Reading a nanobody interface with a DUF4296 domain-containing protein

The starting design is a 113-residue nanobody that sets all three CDR loops and some framework against the helices of its target, a DUF4296 domain-containing protein. Every structure and binding outcome here is a computed prediction, with nothing measured at the bench.

Target sequence: MVQRLAVLGLAVLIIAGCKKQEQTKFTPPPDGKVTKELADKYIKAAKALELAIVRHQTYIRDFMRRFKIDSLSQLQDTAFIREHPEVMDAWQRLQRRWKEAEQDAYRRAGLTEDAFNWIGMALTDTINADIREYVQKALTAE

Starting design: QVQLQESGGGLVQAGGSLRLSCAASGNLFSLLLMGWYRQAPGKEREFVAAIKLFGSPFYADSVKGRFTISRDNAKNTVYLQMNSLKPEDTAVYYCASLPVGYWGQGTQVTVSS

The predicted pose of the binder on its target:
Amino acid sequence: MVQRLAVLGLAVLIIAGCKKQEQTKFTPPPDGKVTKELADKYIKAAKALELAIVRHQTYIRDFMRRFKIDSLSQLQDTAFIREHPEVMDAWQRLQRRWKEAEQDAYRRAGLTEDAFNWIGMALTDTINADIREYVQKALTAE
Amino acid sequence: QVQLQESGGGLVQAGGSLRLSCAASGNLFSLLLMGWYRQAPGKEREFVAAIKLFGSPFYADSVKGRFTISRDNAKNTVYLQMNSLKPEDTAVYYCASLPVGYWGQGTQVTVSS
Repeated sequence: MVQRLAVLGLAVLIIAGCKKQEQTKFTPPPDGKVTKELADKYIKAAKALELAIVRHQTYIRDFMRRFKIDSLSQLQDTAFIREHPEVMDAWQRLQRRWKEAEQDAYRRAGLTEDAFNWIGMALTDTINADIREYVQKALTAE
Repeated sequence: QVQLQESGGGLVQAGGSLRLSCAASGNLFSLLLMGWYRQAPGKEREFVAAIKLFGSPFYADSVKGRFTISRDNAKNTVYLQMNSLKPEDTAVYYCASLPVGYWGQGTQVTVSS
């Protein structure tokens, strides 16, 4: 019974004016309800993101092996960074690759990033309990 | 299944700092987006901060510049460093994970004047 919809994305919607891009915009439904159409797009994006995560983990493992990194926390070590600019360049390229894959997952599902985030948060509201169950079954089925 | 356990709440004077932790169990996909919400008595739960699995944090306007969210994917743990705390930050803070949608049980933060 948690939740009331602070998730209605109040924080996200409060900054909605800052997101008013003319090409890609998302206006949350005023009643806070996640429709089946939105839920299906969310599922499609989430499944694409799952595949992207698996591939990105492979890239991170290869990166760590190539540069002999035991923990990604080493990338926060100022002395290490200063001595190894080539490692930071490679890490930045991985970060850009992930960002591109993430955005591609949203776009191919017919969502913006803001819409994906809003739907996820809205699904935690009790008003969306039935559609949340539908989404959860789709994302946890194996 | 995801399990989320918050810790680090407590009583602190205005201007002080606290660091919240959320230890998670689950696969990386079920923990793709982790974040913090808060709920003060008699008020609706509101978004505080969130961070994606590969490092894109975002914040509510009311906490920008004062709070920092971070995550340690090796430990499946998300942190909220709260600085310059104000009495209006007093609330129960809940950890959440997406895209599936799980919540922790909450940890109380009380900021006294």

Numbering is sequential along each chain, without an antibody scheme, and all mutations are in the binder. CDR1 lies over target A46 and I53, CDR2 reaches target W98 and E102, and CDR3 meets target Y42 and Q136.

Does combining L32Q, L98T and P99K weaken or strengthen modelled binding? L32 in CDR1 touches target L49 and I53; in CDR3, L98 meets target G120, and P99 target Y42, A46 and L139. Predicted binding weakens greatly. No reliable pose emerges, perhaps because polar groups replace nonpolar packing.

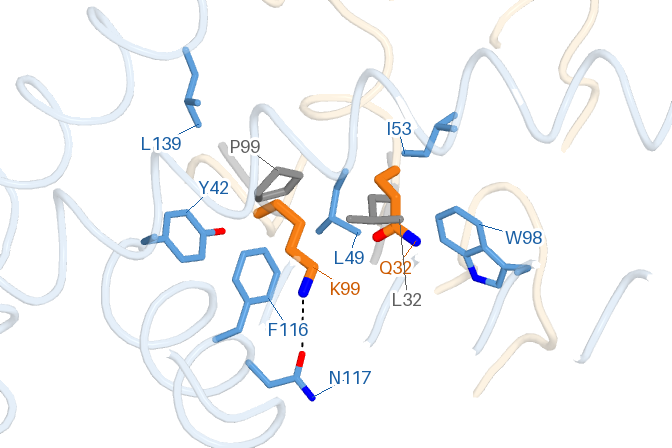
P99K and L32Q near target Y42, L49 and I53, with old side chains gray, new ones orange and target residues blue. Each close-up shows one of several predicted models, with close polar atoms joined by dashes; only those that persist from model to model count as bonds in the text.

Does L53F, at a CDR2 leucine touching target I53, favour computed binding or disfavour it? The prediction strongly favours it, making this the running best. F53 still touches target I53, but the pose shifts: binder L28 moves to target E50, and binder L32 to target A46. The larger ring may seat the loops better.

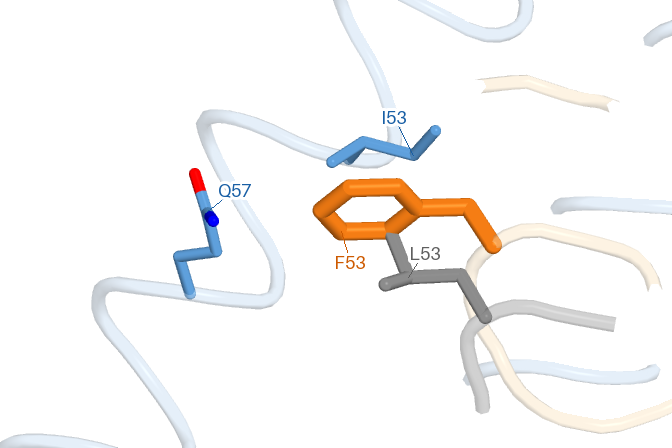
L53F beside target I53 and Q57.

Is a design with S30L, L31I and L32R predicted to bind more poorly than the running best? Of these CDR1 residues, only L32 has a steady partner, target A46. Yes, computed binding is far poorer. Without a dependable pose, contacts cannot explain why.

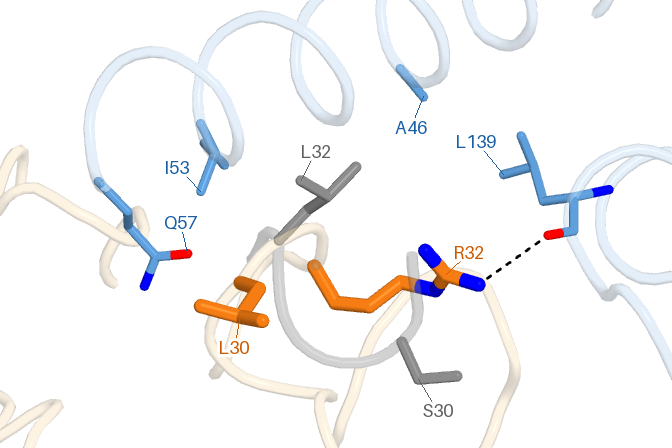
L32R and S30L near target A46, I53, Q57 and L139.

Is the pair L31I and L32R one to keep or cut? Again L31 has no steady partner and L32 touches target A46. Cut it, since modelled binding worsens. I31 finds no lasting contact and R32 only grazes target Y42, A46, I53 and L139, a largely nonpolar patch that may suit a charge poorly.

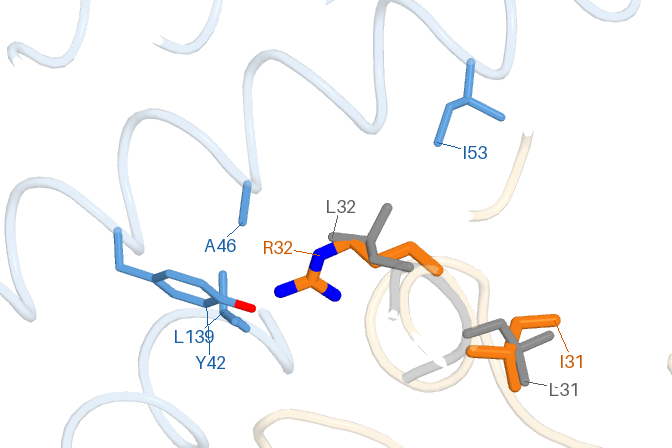
L32R and L31I near target Y42, A46, I53 and L139.

Where does L32R alone, replacing the leucine against target A46, stand relative to the running best? It is predicted to fall far behind. R32 lies against target E50, which apparently does not repay the lost leucine in this setting.

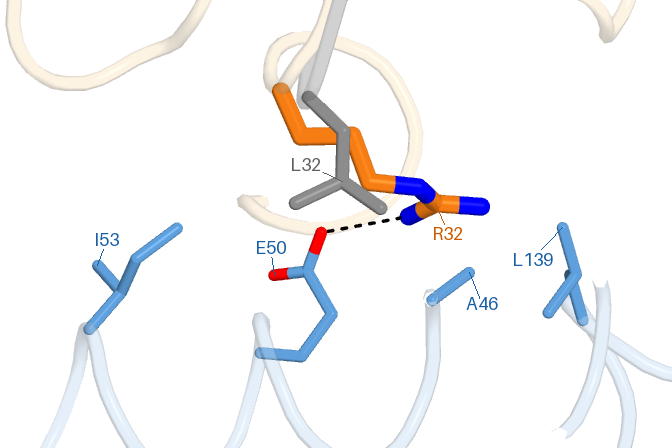
L32R near target A46, E50, I53 and L139.

Is F58Y with G101Y bad news for predicted binding? F58 in CDR2 rests on target N117 and M121, while G101 in CDR3 brushes target R132. Yes, computed binding suffers badly. Y58 hydrogen-bonds to target E113 and N117 but leaves M121, and Y101 bonds to the backbone of target G120. Binder L32 also loses target A46, so the new bonds may cost better packing.

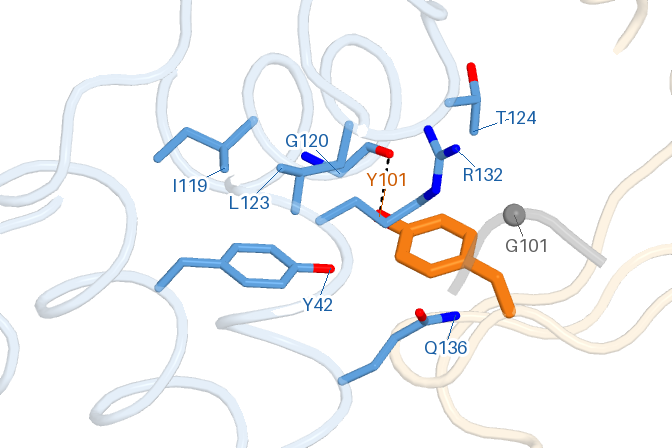
G101Y near target G120, L123, T124 and R132.

Do L31I, L33P and P99G together weaken or strengthen modelled binding? In CDR1, L31 has no steady contact and L33 skims target G120; P99 rests on target Y42. They strengthen predicted binding, and all join the running best. I31 reaches target E50 and I53, P33 meets target F116, and G99 forms a backbone-to-backbone hydrogen bond with target G120. Glycine has the backbone NH that proline lacks, which may help, though the credit cannot be divided.

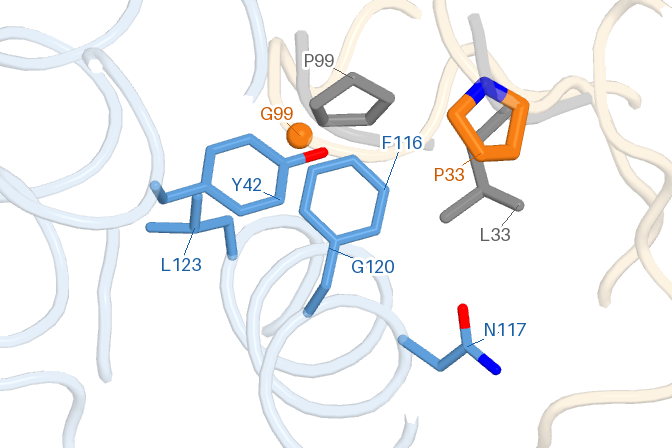
P99G and L33P near target Y42, F116 and G120.

Are L32H, P33L and K52Y expected to favour or disfavour binding? L32 grazes the patch around target A46, and P33 touches target F116. K52 in CDR2 forms salt bridges with target E102 and E113 and hydrogen bonds with Y106 and N117. The prediction heavily disfavours them. The pose shifts, H32 meets target I53, L33 loses contact and Y52 retains only target N117. Losing the salt bridges is a plausible cause.

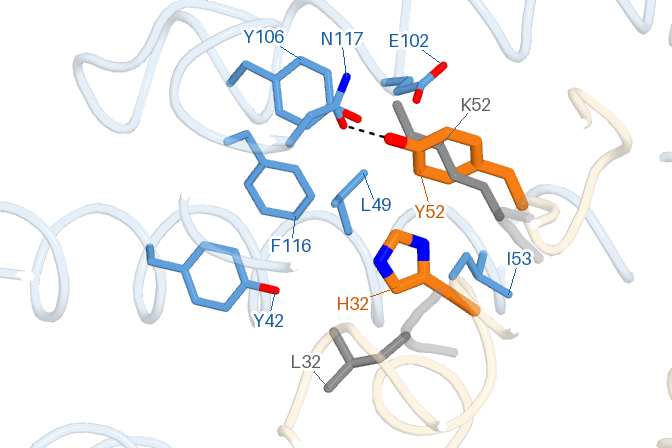
K52Y and L32H near target I53, E102, Y106 and N117.

Is a design with L28M, F54D and G101S predicted to bind more poorly? L28 in CDR1 touches target L139 and T140, F54 in CDR2 nestles among target I53, H56, Q57, I60 and W98, and G101 makes only glancing contacts. Yes, modelled binding drops sharply. M28 disengages, although S101 hydrogen-bonds to target Q136. D54 keeps only target W98 and sits near E102, probably trading hydrophobic packing for charge repulsion.

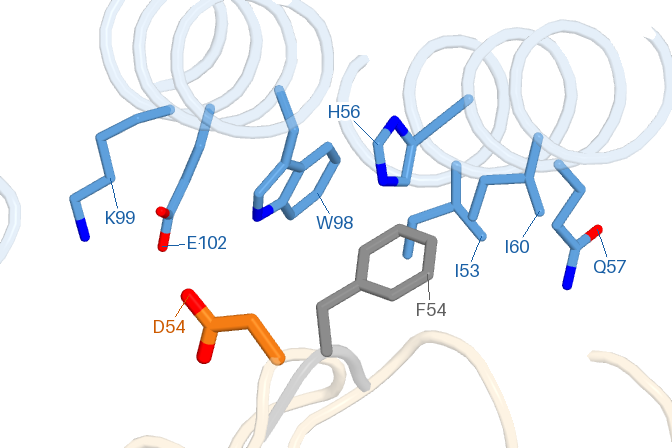
F54D near target I53, I60, W98 and E102.

Should P33F, K52W and F53P be kept or cut? P33 touches target F116, K52 pairs with the target glutamates, and F53 lies on target I53 and Q57. Cut them, as modelled binding is much worse. There is no trustworthy pose, but the lost charge and the lost aromatic ring at 53 are both suspects.

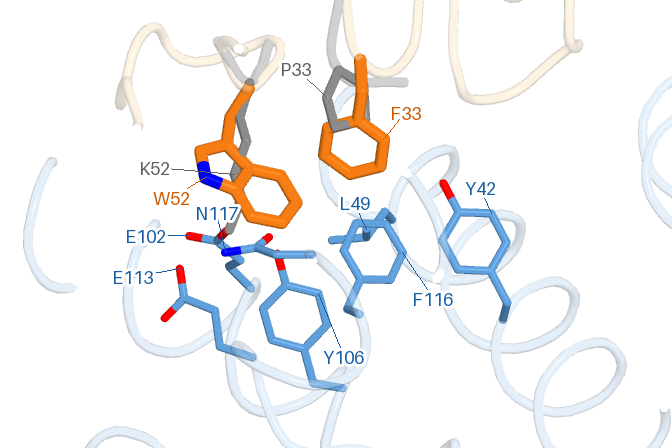
K52W and P33F laid onto the earlier pose, near target E102, E113 and F116.

Where does a design with K52V, G99R and V100T stand? K52 bridges target E102 and E113, while the CDR3 backbone bonds to target G120 at G99 and target Q136 at V100. It is predicted to trail the running best by a long way. No convincing pose forms; removing the lysine or crowding the glycine site could be responsible.

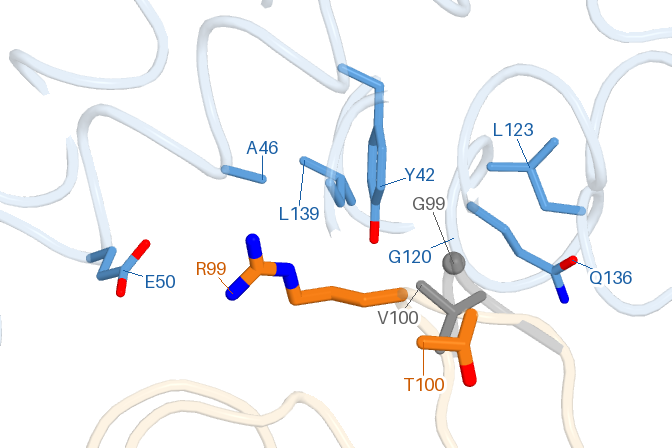
G99R and V100T laid onto the earlier pose, near target Y42, G120 and Q136.

Are K52T, F54Y and F58H bad news? The old residues engage, respectively, the target's glutamates, its W98 patch, and its N117 and M121. Yes, computed binding falls steeply. The pose is uncertain, possibly because several CDR2 anchors change at once.

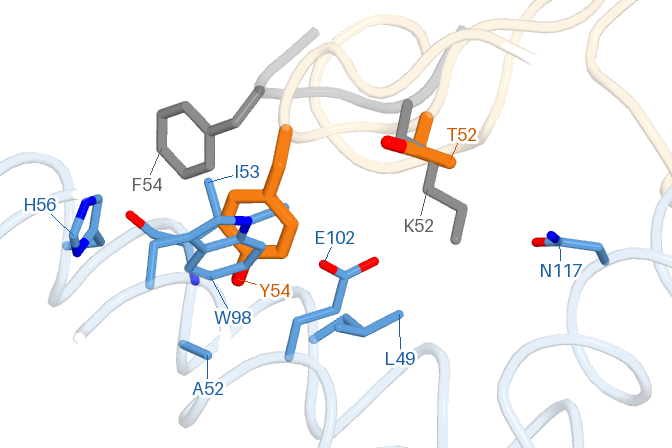
F54Y and K52T laid onto the earlier pose, near target I53, W98 and E102.

Do L32I, F53L and G101S weaken or strengthen modelled binding? L32 and G101 touch the target lightly, while F53 rests on target I53 and Q57. Predicted binding weakens greatly, with no settled pose. Undoing the helpful L53F is a likely contributor, though it is not isolated here.

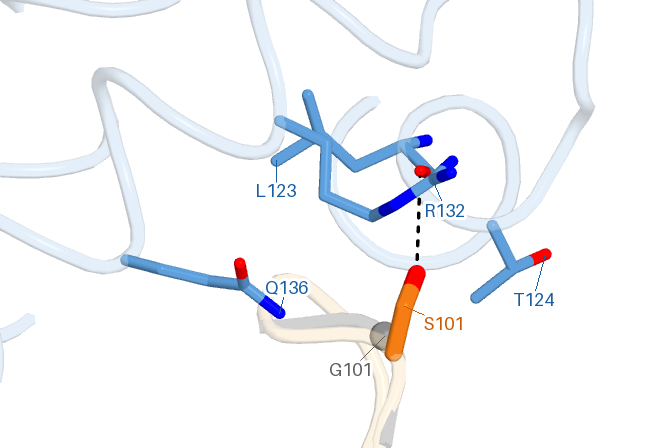
G101S near target L123, T124, R132 and Q136.

Does F29S, at a CDR1 residue now without a steady target partner, favour or disfavour computed binding? Neither, it seems from the prediction, and the running best keeps F29. S29 also makes no lasting contact, suggesting that the ring is dispensable in this pose.

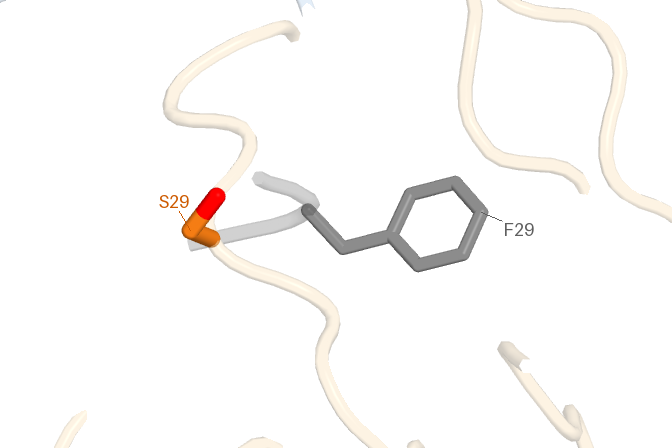
F29S with the old binder laid onto the new pose and no target residue close enough to draw.

Is a design with S30L and L32R expected to bind more poorly than the running best? S30 has no steady partner, and L32 skims target Y42, A46, F116 and L139. No, predicted binding is comparable, though the pair is not carried forward. L30 stays unengaged, while R32 forms a salt bridge with target E50 and bonds to the backbone of target L139. These bonds, absent from earlier L32R designs, may offset packing lost at target F116 and M121.

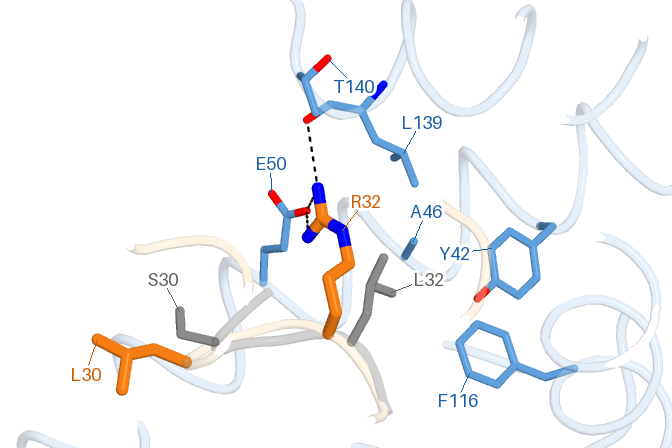
L32R and S30L near target A46, E50 and L139.

Is F54Y with G101A one to keep or cut? F54 sits in the target's W98 patch, and G101 brushes target T124, R132 and Q136. Cut it, because expected binding worsens. A101 gains packing on target T124 and R132, but Y54 and F53 both lose target Q57. The added hydroxyl or methyl may nudge the loops out of place.

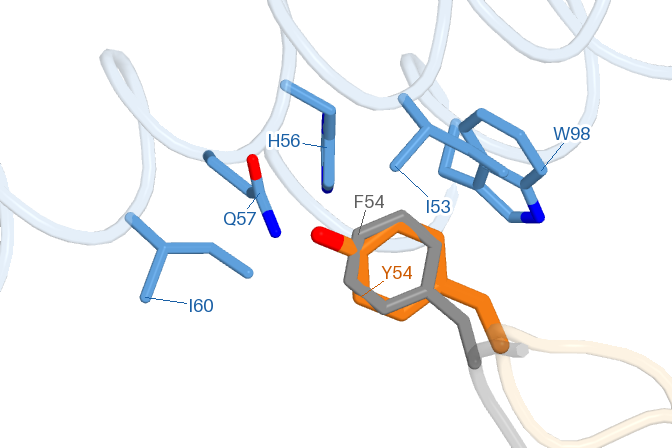
F54Y among target I53, H56, Q57, I60 and W98.

Where does a design with L28F and P57T stand? L28 touches target L139 and T140, while P57 in CDR2 has no steady partner. It is predicted to come out ahead and becomes the running best. Neither new residue holds a target contact, so the contacts leave this gain unexplained.

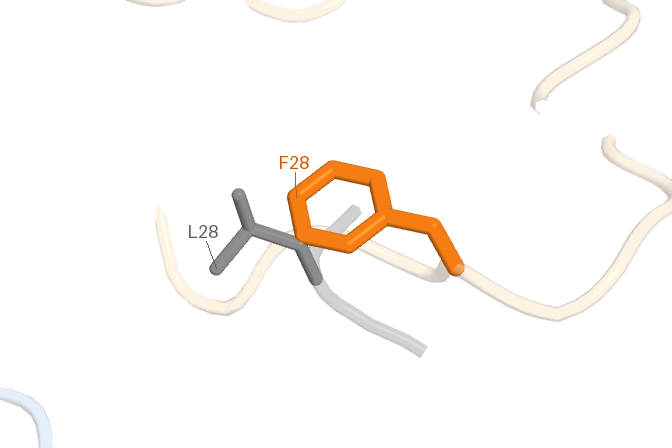
L28F with the old binder laid onto the new pose and no target residue close enough to draw.

The overall best design carries L28F, L31I, L33P, L53F, P57T and P99G. Its interface is confidently modelled, and it is predicted to bind far better than the start.

Final design: QVQLQESGGGLVQAGGSLRLSCAASGNFFSILPMGWYRQAPGKEREFVAAIKFFGSTFYADSVKGRFTISRDNAKNTVYLQMNSLKPEDTAVYYCASLGVGYWGQGTQVTVSS

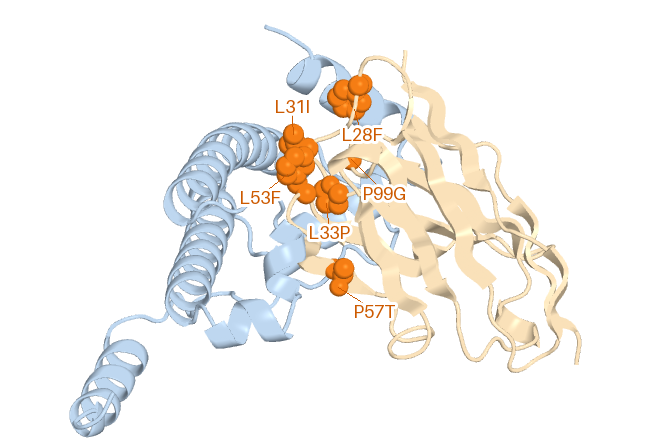
The final complex, with the target pale blue, the binder pale orange and side chains changed from the start as orange spheres.

Against this target, the predictions favour a binder anchored through CDR2: lysine at 52 for target E102 and E113, and phenylalanines at 53 for target I53, at 54 for the target's W98 patch and at 58 for target M121. Of these, only F53 was tested alone. They also favour, as a group, binder I31 and P33 for nonpolar packing and G99 for a close backbone approach to target G120. Binder Y37, F47, L98 and W103 cover the region around target M121 and T124, while binder V100 holds target Q136.

The predictions argue against removing the charge at binder 52, making 54 or 58 more polar, putting a long charged side chain at 99, or enlarging G101, although each of these came with other mutations. Leucine is the safer choice at 32, where arginine broke even only in a design that gave it a salt bridge.